Nanobody design against the acyl carrier protein of Cyanophora

Target, Cyanophora acyl carrier protein: MSLSEQAILEQDKNIVSNIVQDILCEQISIEKTELNLDLYIYEDLKIDSLDLVEIIKQIEEKFDIKIDDSKILYMNTLEEFIDFTLQTIYMKHGFEYLQNKQF

Starting nanobody, numbered sequentially like the target: QVQLVESGGGLVQAGGSLRLSCTASGYTGSFSIMAWYRQAPGKERELVAAITSDGSTYYADSVKGRFTISRDNTKNTVSLQMDSLKPEDTAVYYCNALLMELRRIPMENFWGQGTQVTVSS

Every structure here, and every gain, loss or tie, is a computed estimate rather than a measurement.

1. Problem: The binder's Met107, in CDR3, rests against target Leu9, Lys13 and Leu86. Is the M107V variant expected to bind less well than the starting design? Solution: Yes, far weaker binding is predicted. No reliable binding pose emerges, perhaps because valine is too short to span this patch. The starting design remains the current lead.

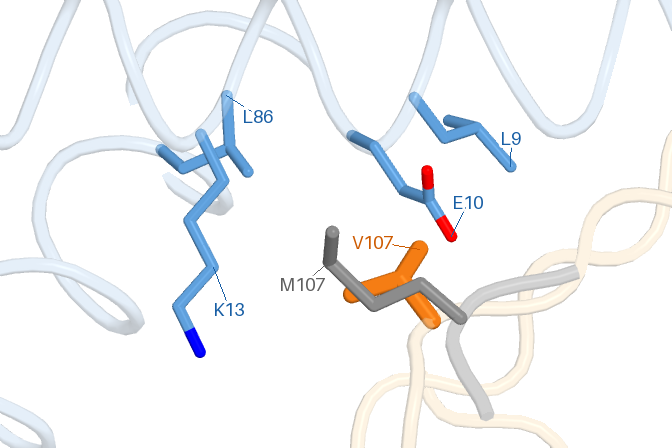
M107V beside target Leu9, Glu10, Lys13 and Leu86, with the old side chain gray, the new one orange and target residues blue. Throughout, dashed lines are the polar contacts of just the one model drawn; the text follows the consensus of the predictions, so the two can differ.

2. Problem: The binder's Tyr58, in CDR2, lies against target Met91 and Lys92 and hydrogen-bonds to the latter's backbone. How should Y58W rank against the current lead? Solution: Far below it in predicted binding. The complex cannot be modelled with confidence. Tryptophan may be too bulky to offer the same hydrogen bond.

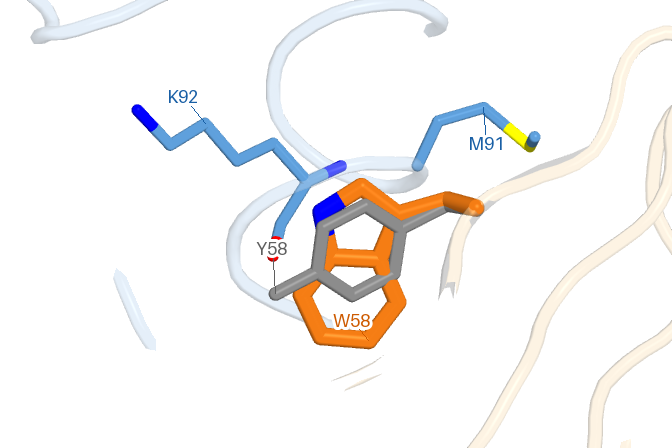
Y58W, laid onto the earlier design's pose, beside target Met91 and Lys92.

3. Problem: Binder Ser56 (CDR2) hydrogen-bonds to target Lys71, Tyr58 meets target Met91 and Lys92, and Asn109 (CDR3) touches target Phe95. How do S56E, Y58V and N109H together alter recognition of the target? Solution: Predicted recognition worsens sharply. The pose is uncertain, and no single change can be blamed.

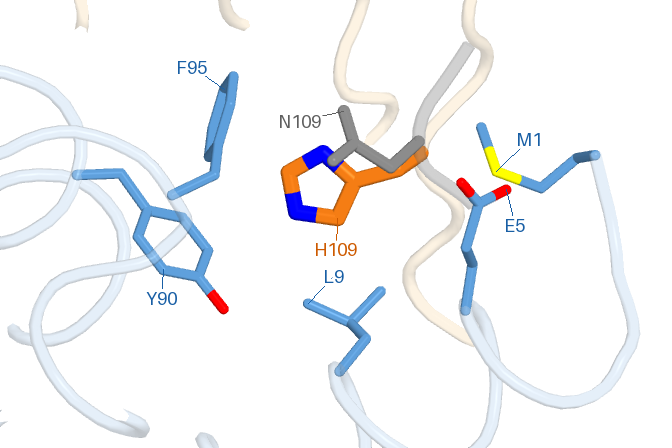
N109H beside target Met1, Glu5, Leu9, Tyr90 and Phe95.

4. Problem: The binder's Glu108, in CDR3, only grazes target Leu9. Is E108W predicted to make the binder stickier? Solution: No, it is predicted to be much less sticky. There is no dependable pose to inspect, but a large ring may crowd the start of the target chain.

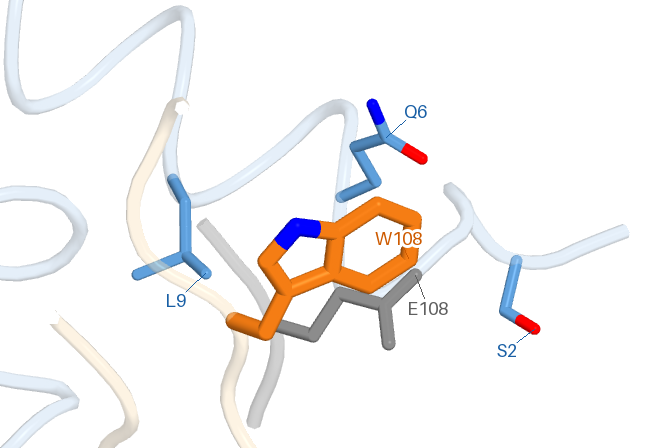
E108W beside target Ser2, Gln6 and Leu9.

5. Problem: The binder's Thr52, in CDR2, sits against target Met91. Is weaker binding expected from T52D? Solution: No, better binding is predicted. Aspartate keeps that contact and forms a salt bridge with target Lys71, the likely source of the gain. Binder Ile33 and Asp54 also settle against target Tyr90 and Lys71 respectively, while binder Leu102 leaves target Asp83. This becomes the current lead.

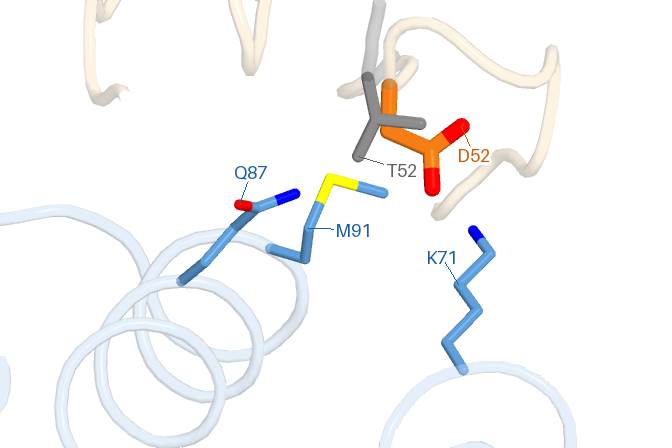
T52D beside target Lys71, Gln87 and Met91.

6. Problem: With Asp52 in place, binder Met107 still covers target Leu9, Lys13 and Leu86. Where should M107V rank in this round? Solution: Far below the current lead in predicted binding. Valine reaches only Leu9, which supports the idea that methionine's length matters.

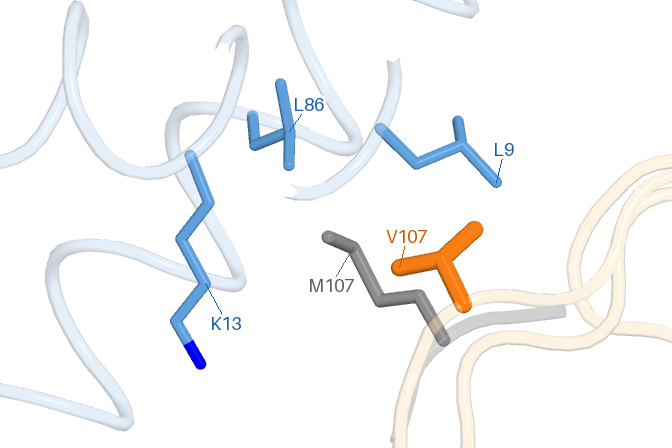
M107V beside target Leu9, Lys13 and Leu86.

7. Problem: Binder Ile33 (CDR1) contacts target Gln87, Tyr90 and Met91. In CDR3, Glu108 leans on target Met1 and Phe110 brushes it. How do I33M, E108S and F110W together alter recognition? Solution: It is predicted to worsen. The new Met33 loses target Gln87, while the other positions keep their contacts. That loss may matter, but the changes are not tested separately.

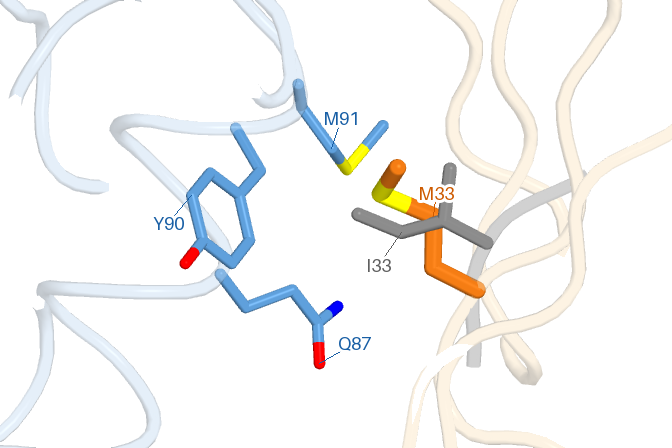
I33M beside target Gln87, Tyr90 and Met91.

8. Problem: The binder's Asn109 lies against target Leu9 and Phe95. Is N109E expected to make the binder stickier? Solution: No, it is predicted to be far less sticky, with no trustworthy pose. A negative charge probably suits these hydrophobic neighbours poorly.

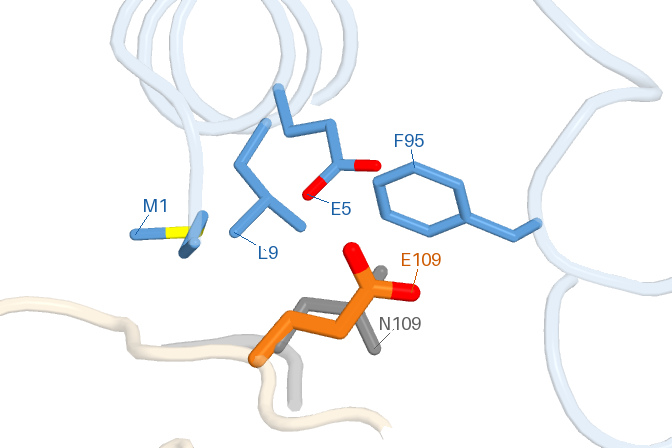
N109E beside target Met1, Glu5, Leu9 and Phe95.

9. Problem: The binder's Pro106, in CDR3, lightly touches target Gln6. Is the P106R variant expected to bind less well than the current lead? Solution: Yes, weaker binding is predicted. Arginine merely grazes target Leu9. Binder Leu102 gains contacts, but framework Tyr37 and Leu47 lose their hold on the target's Gly94–Phe95 loop. Removing the rigid proline may reshape CDR3 and shift the binder.

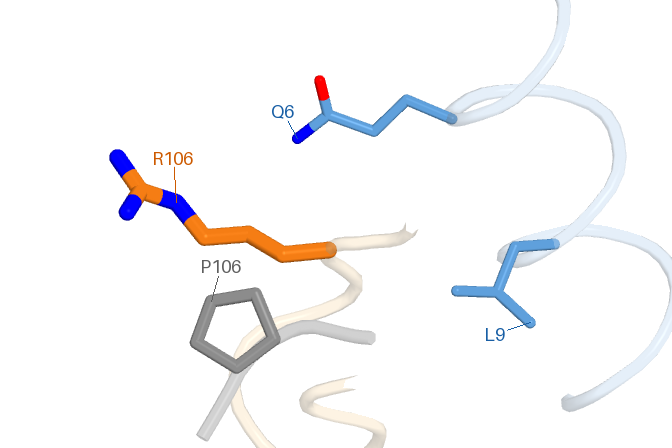
P106R beside target Gln6 and Leu9.

10. Problem: Binder Ser56 skims target Lys71 and Met91. In CDR3, Leu102 rests on target Glu80, and Ile105 has no lasting contact. How should the variant with S56D, L102F and I105L rank? Solution: Above the current lead in predicted binding, so all three changes are kept. Asp56 forms a salt bridge with target Lys71, despite the like charge of target Asp68 nearby. Phe102 lies against target Met75, Asp83 and Phe84, and Leu105 brushes target Lys13 and Glu79. Charge pairing and broader packing may both help, but neither is isolated.

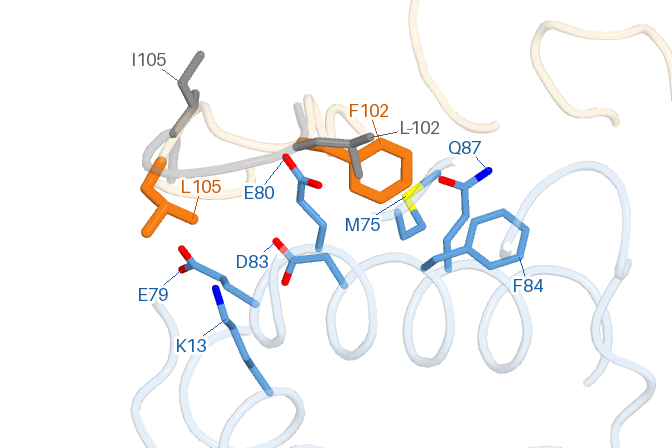
L102F and I105L beside target Lys13, Met75, Glu79, Glu80, Asp83 and Phe84.

11. Problem: The binder's Glu108 leans on target Met1. How does E108N alter recognition? Solution: Predicted recognition is essentially unchanged, and the current lead stays. Asparagine grazes target Gln6 and Leu9. Binder Leu98 gains target Leu9 while binder Trp111 loses target Phe95, plausibly an even trade.

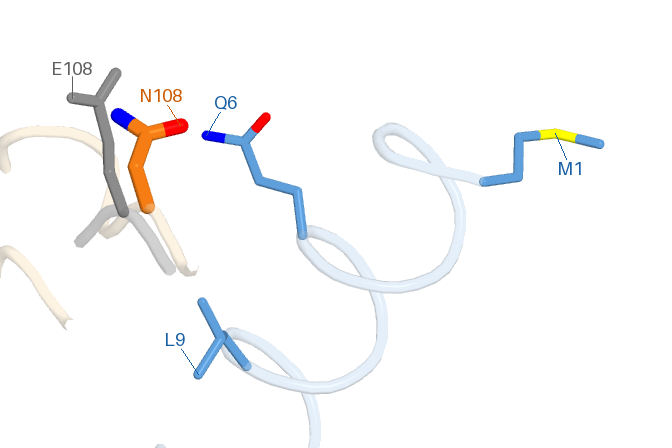
E108N beside target Met1, Gln6 and Leu9.

12. Problem: In the current lead, binder Tyr58 lies against target Met91 and Lys92 without a hydrogen bond. Is Y58N expected to make the binder stickier? Solution: Yes, it is predicted to be stickier, and the change is carried forward. Asparagine hydrogen-bonds to the backbone of Met91 and Lys92. Carbonyls at a helix end often lack partners, so a compact donor probably fits better than either tyrosine or tryptophan.

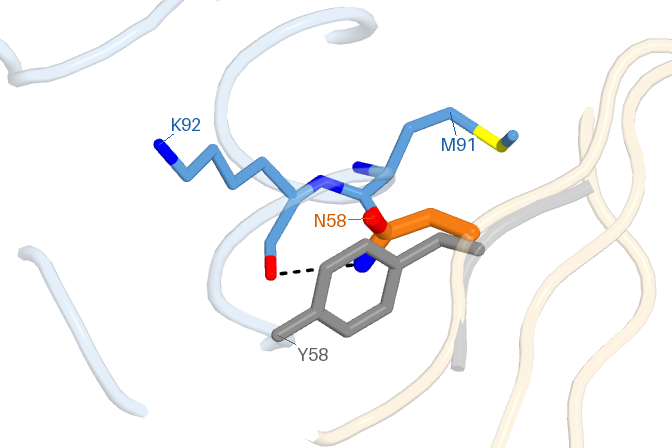
Y58N beside target Met91 and Lys92.

13. Problem: Binder Asn109 now touches target Phe95. Is weaker binding predicted for N109E in this round? Solution: Yes, weaker binding is expected. Glutamate contacts target Leu9 as well as Phe95, but the cost of placing a charge there, near target Glu5, probably outweighs the added packing.

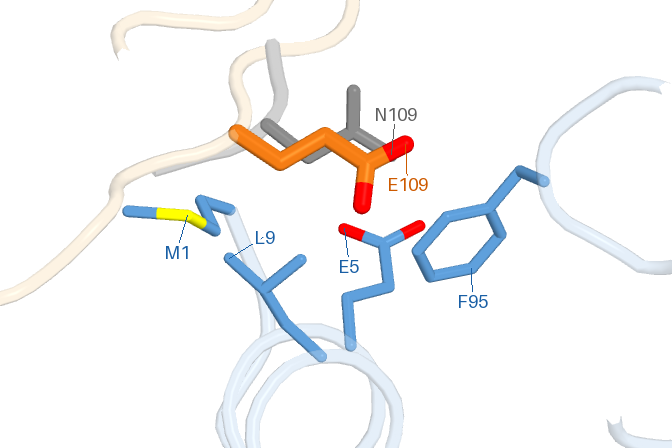
N109E beside target Met1, Glu5, Leu9 and Phe95.

14. Problem: Binder Pro106 now sits firmly against target Gln6. How should P106R rank against the current lead? Solution: Below it in predicted binding. Arginine gives up Gln6 and scarcely reaches target Leu9, although binder Asn58 gains packing against target Lys92. The framework contacts survive this time, so proline's own fit or stiffness is the likelier common explanation.

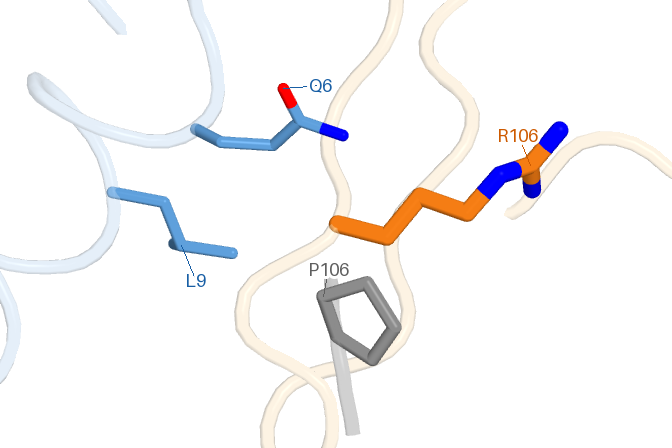
P106R beside target Gln6 and Leu9.

15. Problem: The binder's Asp52 pairs with target Lys71 and touches target Met91. How does D52S alter recognition? Solution: It is predicted to stay about the same, and Asp52 is retained. Serine keeps the Met91 contact but loses the salt bridge, and binder Asp54 stops packing against Lys71. With binder Asp56 now also pairing with that lysine, the charge at 52 may be less needed than in round 5.

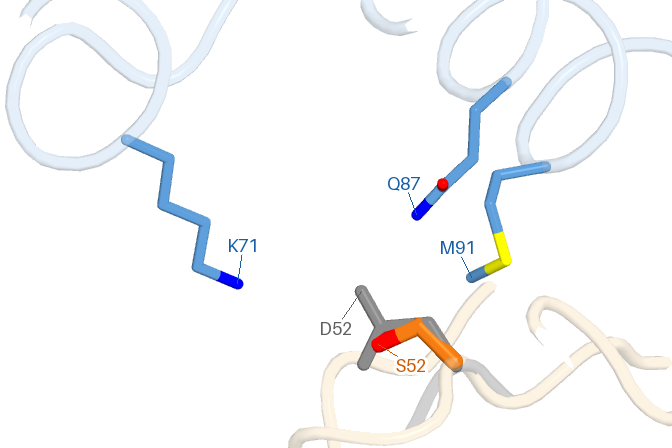
D52S beside target Lys71, Gln87 and Met91.

16. Problem: The binder's Leu105 just brushes target Lys13. Is L105N expected to make the binder stickier? Solution: No, it is predicted to be about equally sticky, and leucine stays. Asparagine finds no stable partner, which suggests that this position contributes little.

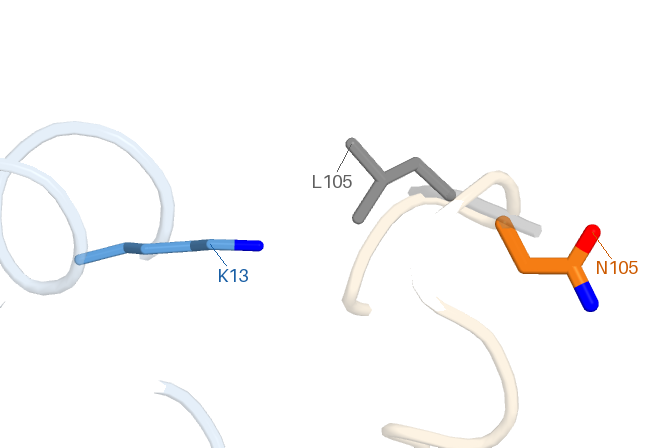
L105N beside target Lys13.

17. Problem: The binder's Ala50, in CDR2, sits against target Met91. Is the A50L variant expected to bind less well than the current lead? Solution: Yes, much weaker binding is predicted. Leucine still touches Met91, and binder Met100 gains target Tyr90. However, binder Tyr37 and Leu47 lose target Gly94, and the salt bridge from binder Asp52 to target Lys71 breaks. The larger side chain seems to wedge the surfaces apart.

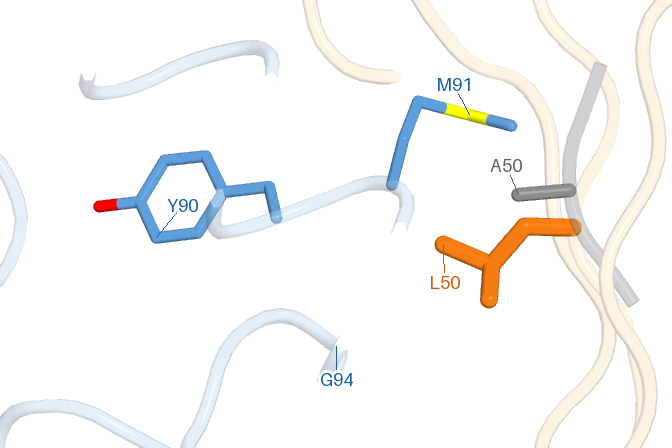
A50L beside target Tyr90, Met91 and Gly94.

18. Problem: With Asn58 in place, binder Glu108 still leans on target Met1. Where should E108N rank now? Solution: Level with the current lead in predicted binding, so glutamate stays. Asparagine packs against target Gln6 and hydrogen-bonds to it. Binder Met100 loses target Gln87, and binder Arg103 loses its salt bridge with target Glu80, which may cancel the gain.

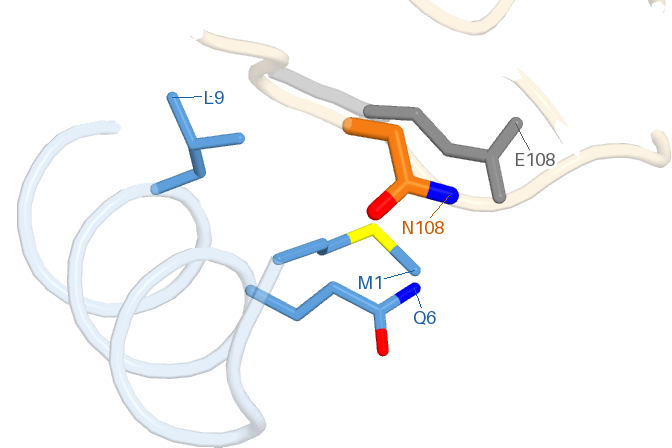
E108N beside target Met1, Gln6 and Leu9.

The best design overall comes from round 12 and carries T52D, S56D, Y58N, L102F and I105L. It is predicted to bind far better than the starting design, with a confidently modelled interface.

Final sequence: QVQLVESGGGLVQAGGSLRLSCTASGYTGSFSIMAWYRQAPGKERELVAAIDSDGDTNYADSVKGRFTISRDNTKNTVSLQMDSLKPEDTAVYYCNALLMEFRRLPMENFWGQGTQVTVSS

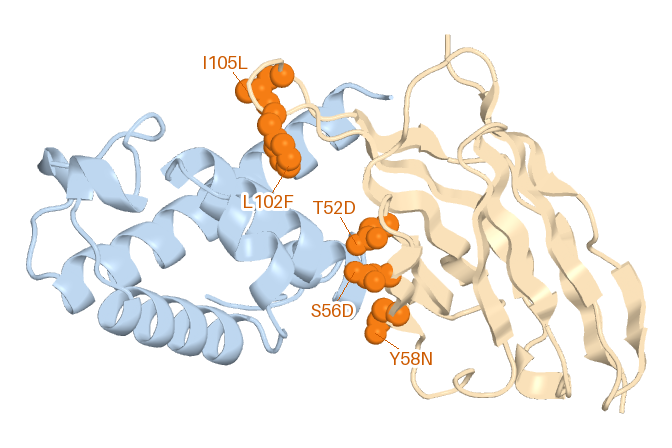
The whole final complex, with the target pale blue, the binder pale orange and side chains that differ from the start as orange spheres.

What does this target want from a binder? In CDR2, the predictions favor acidic side chains around target Lys71, supplied by Asp52, Asp54 and Asp56, although serine serves about as well at 52 once the others are present. They favor a small residue at binder position 50 against target Met91, and a compact hydrogen-bond donor at 58 for the backbone of target Met91 and Lys92.

In CDR3, they favor a long hydrophobic side chain at 107 across target Leu9, Lys13 and Leu86, proline at 106, and neutral asparagine at 109 beside target Phe95. Phe102 belongs to a favorable set of changes, but its own share is unknown. Positions 105 and 108 tolerate asparagine.

Binder Ile33, Leu98 and Met100 cover the target helix from Asp83 to Met91, while framework Tyr37, Arg45 and Leu47 hold target His93 to Glu96. None of these is tested alone. The predictions disfavor extra bulk at binder position 50, tryptophan at 58 or 108, valine at 107, arginine at 106 and negative charge at 109.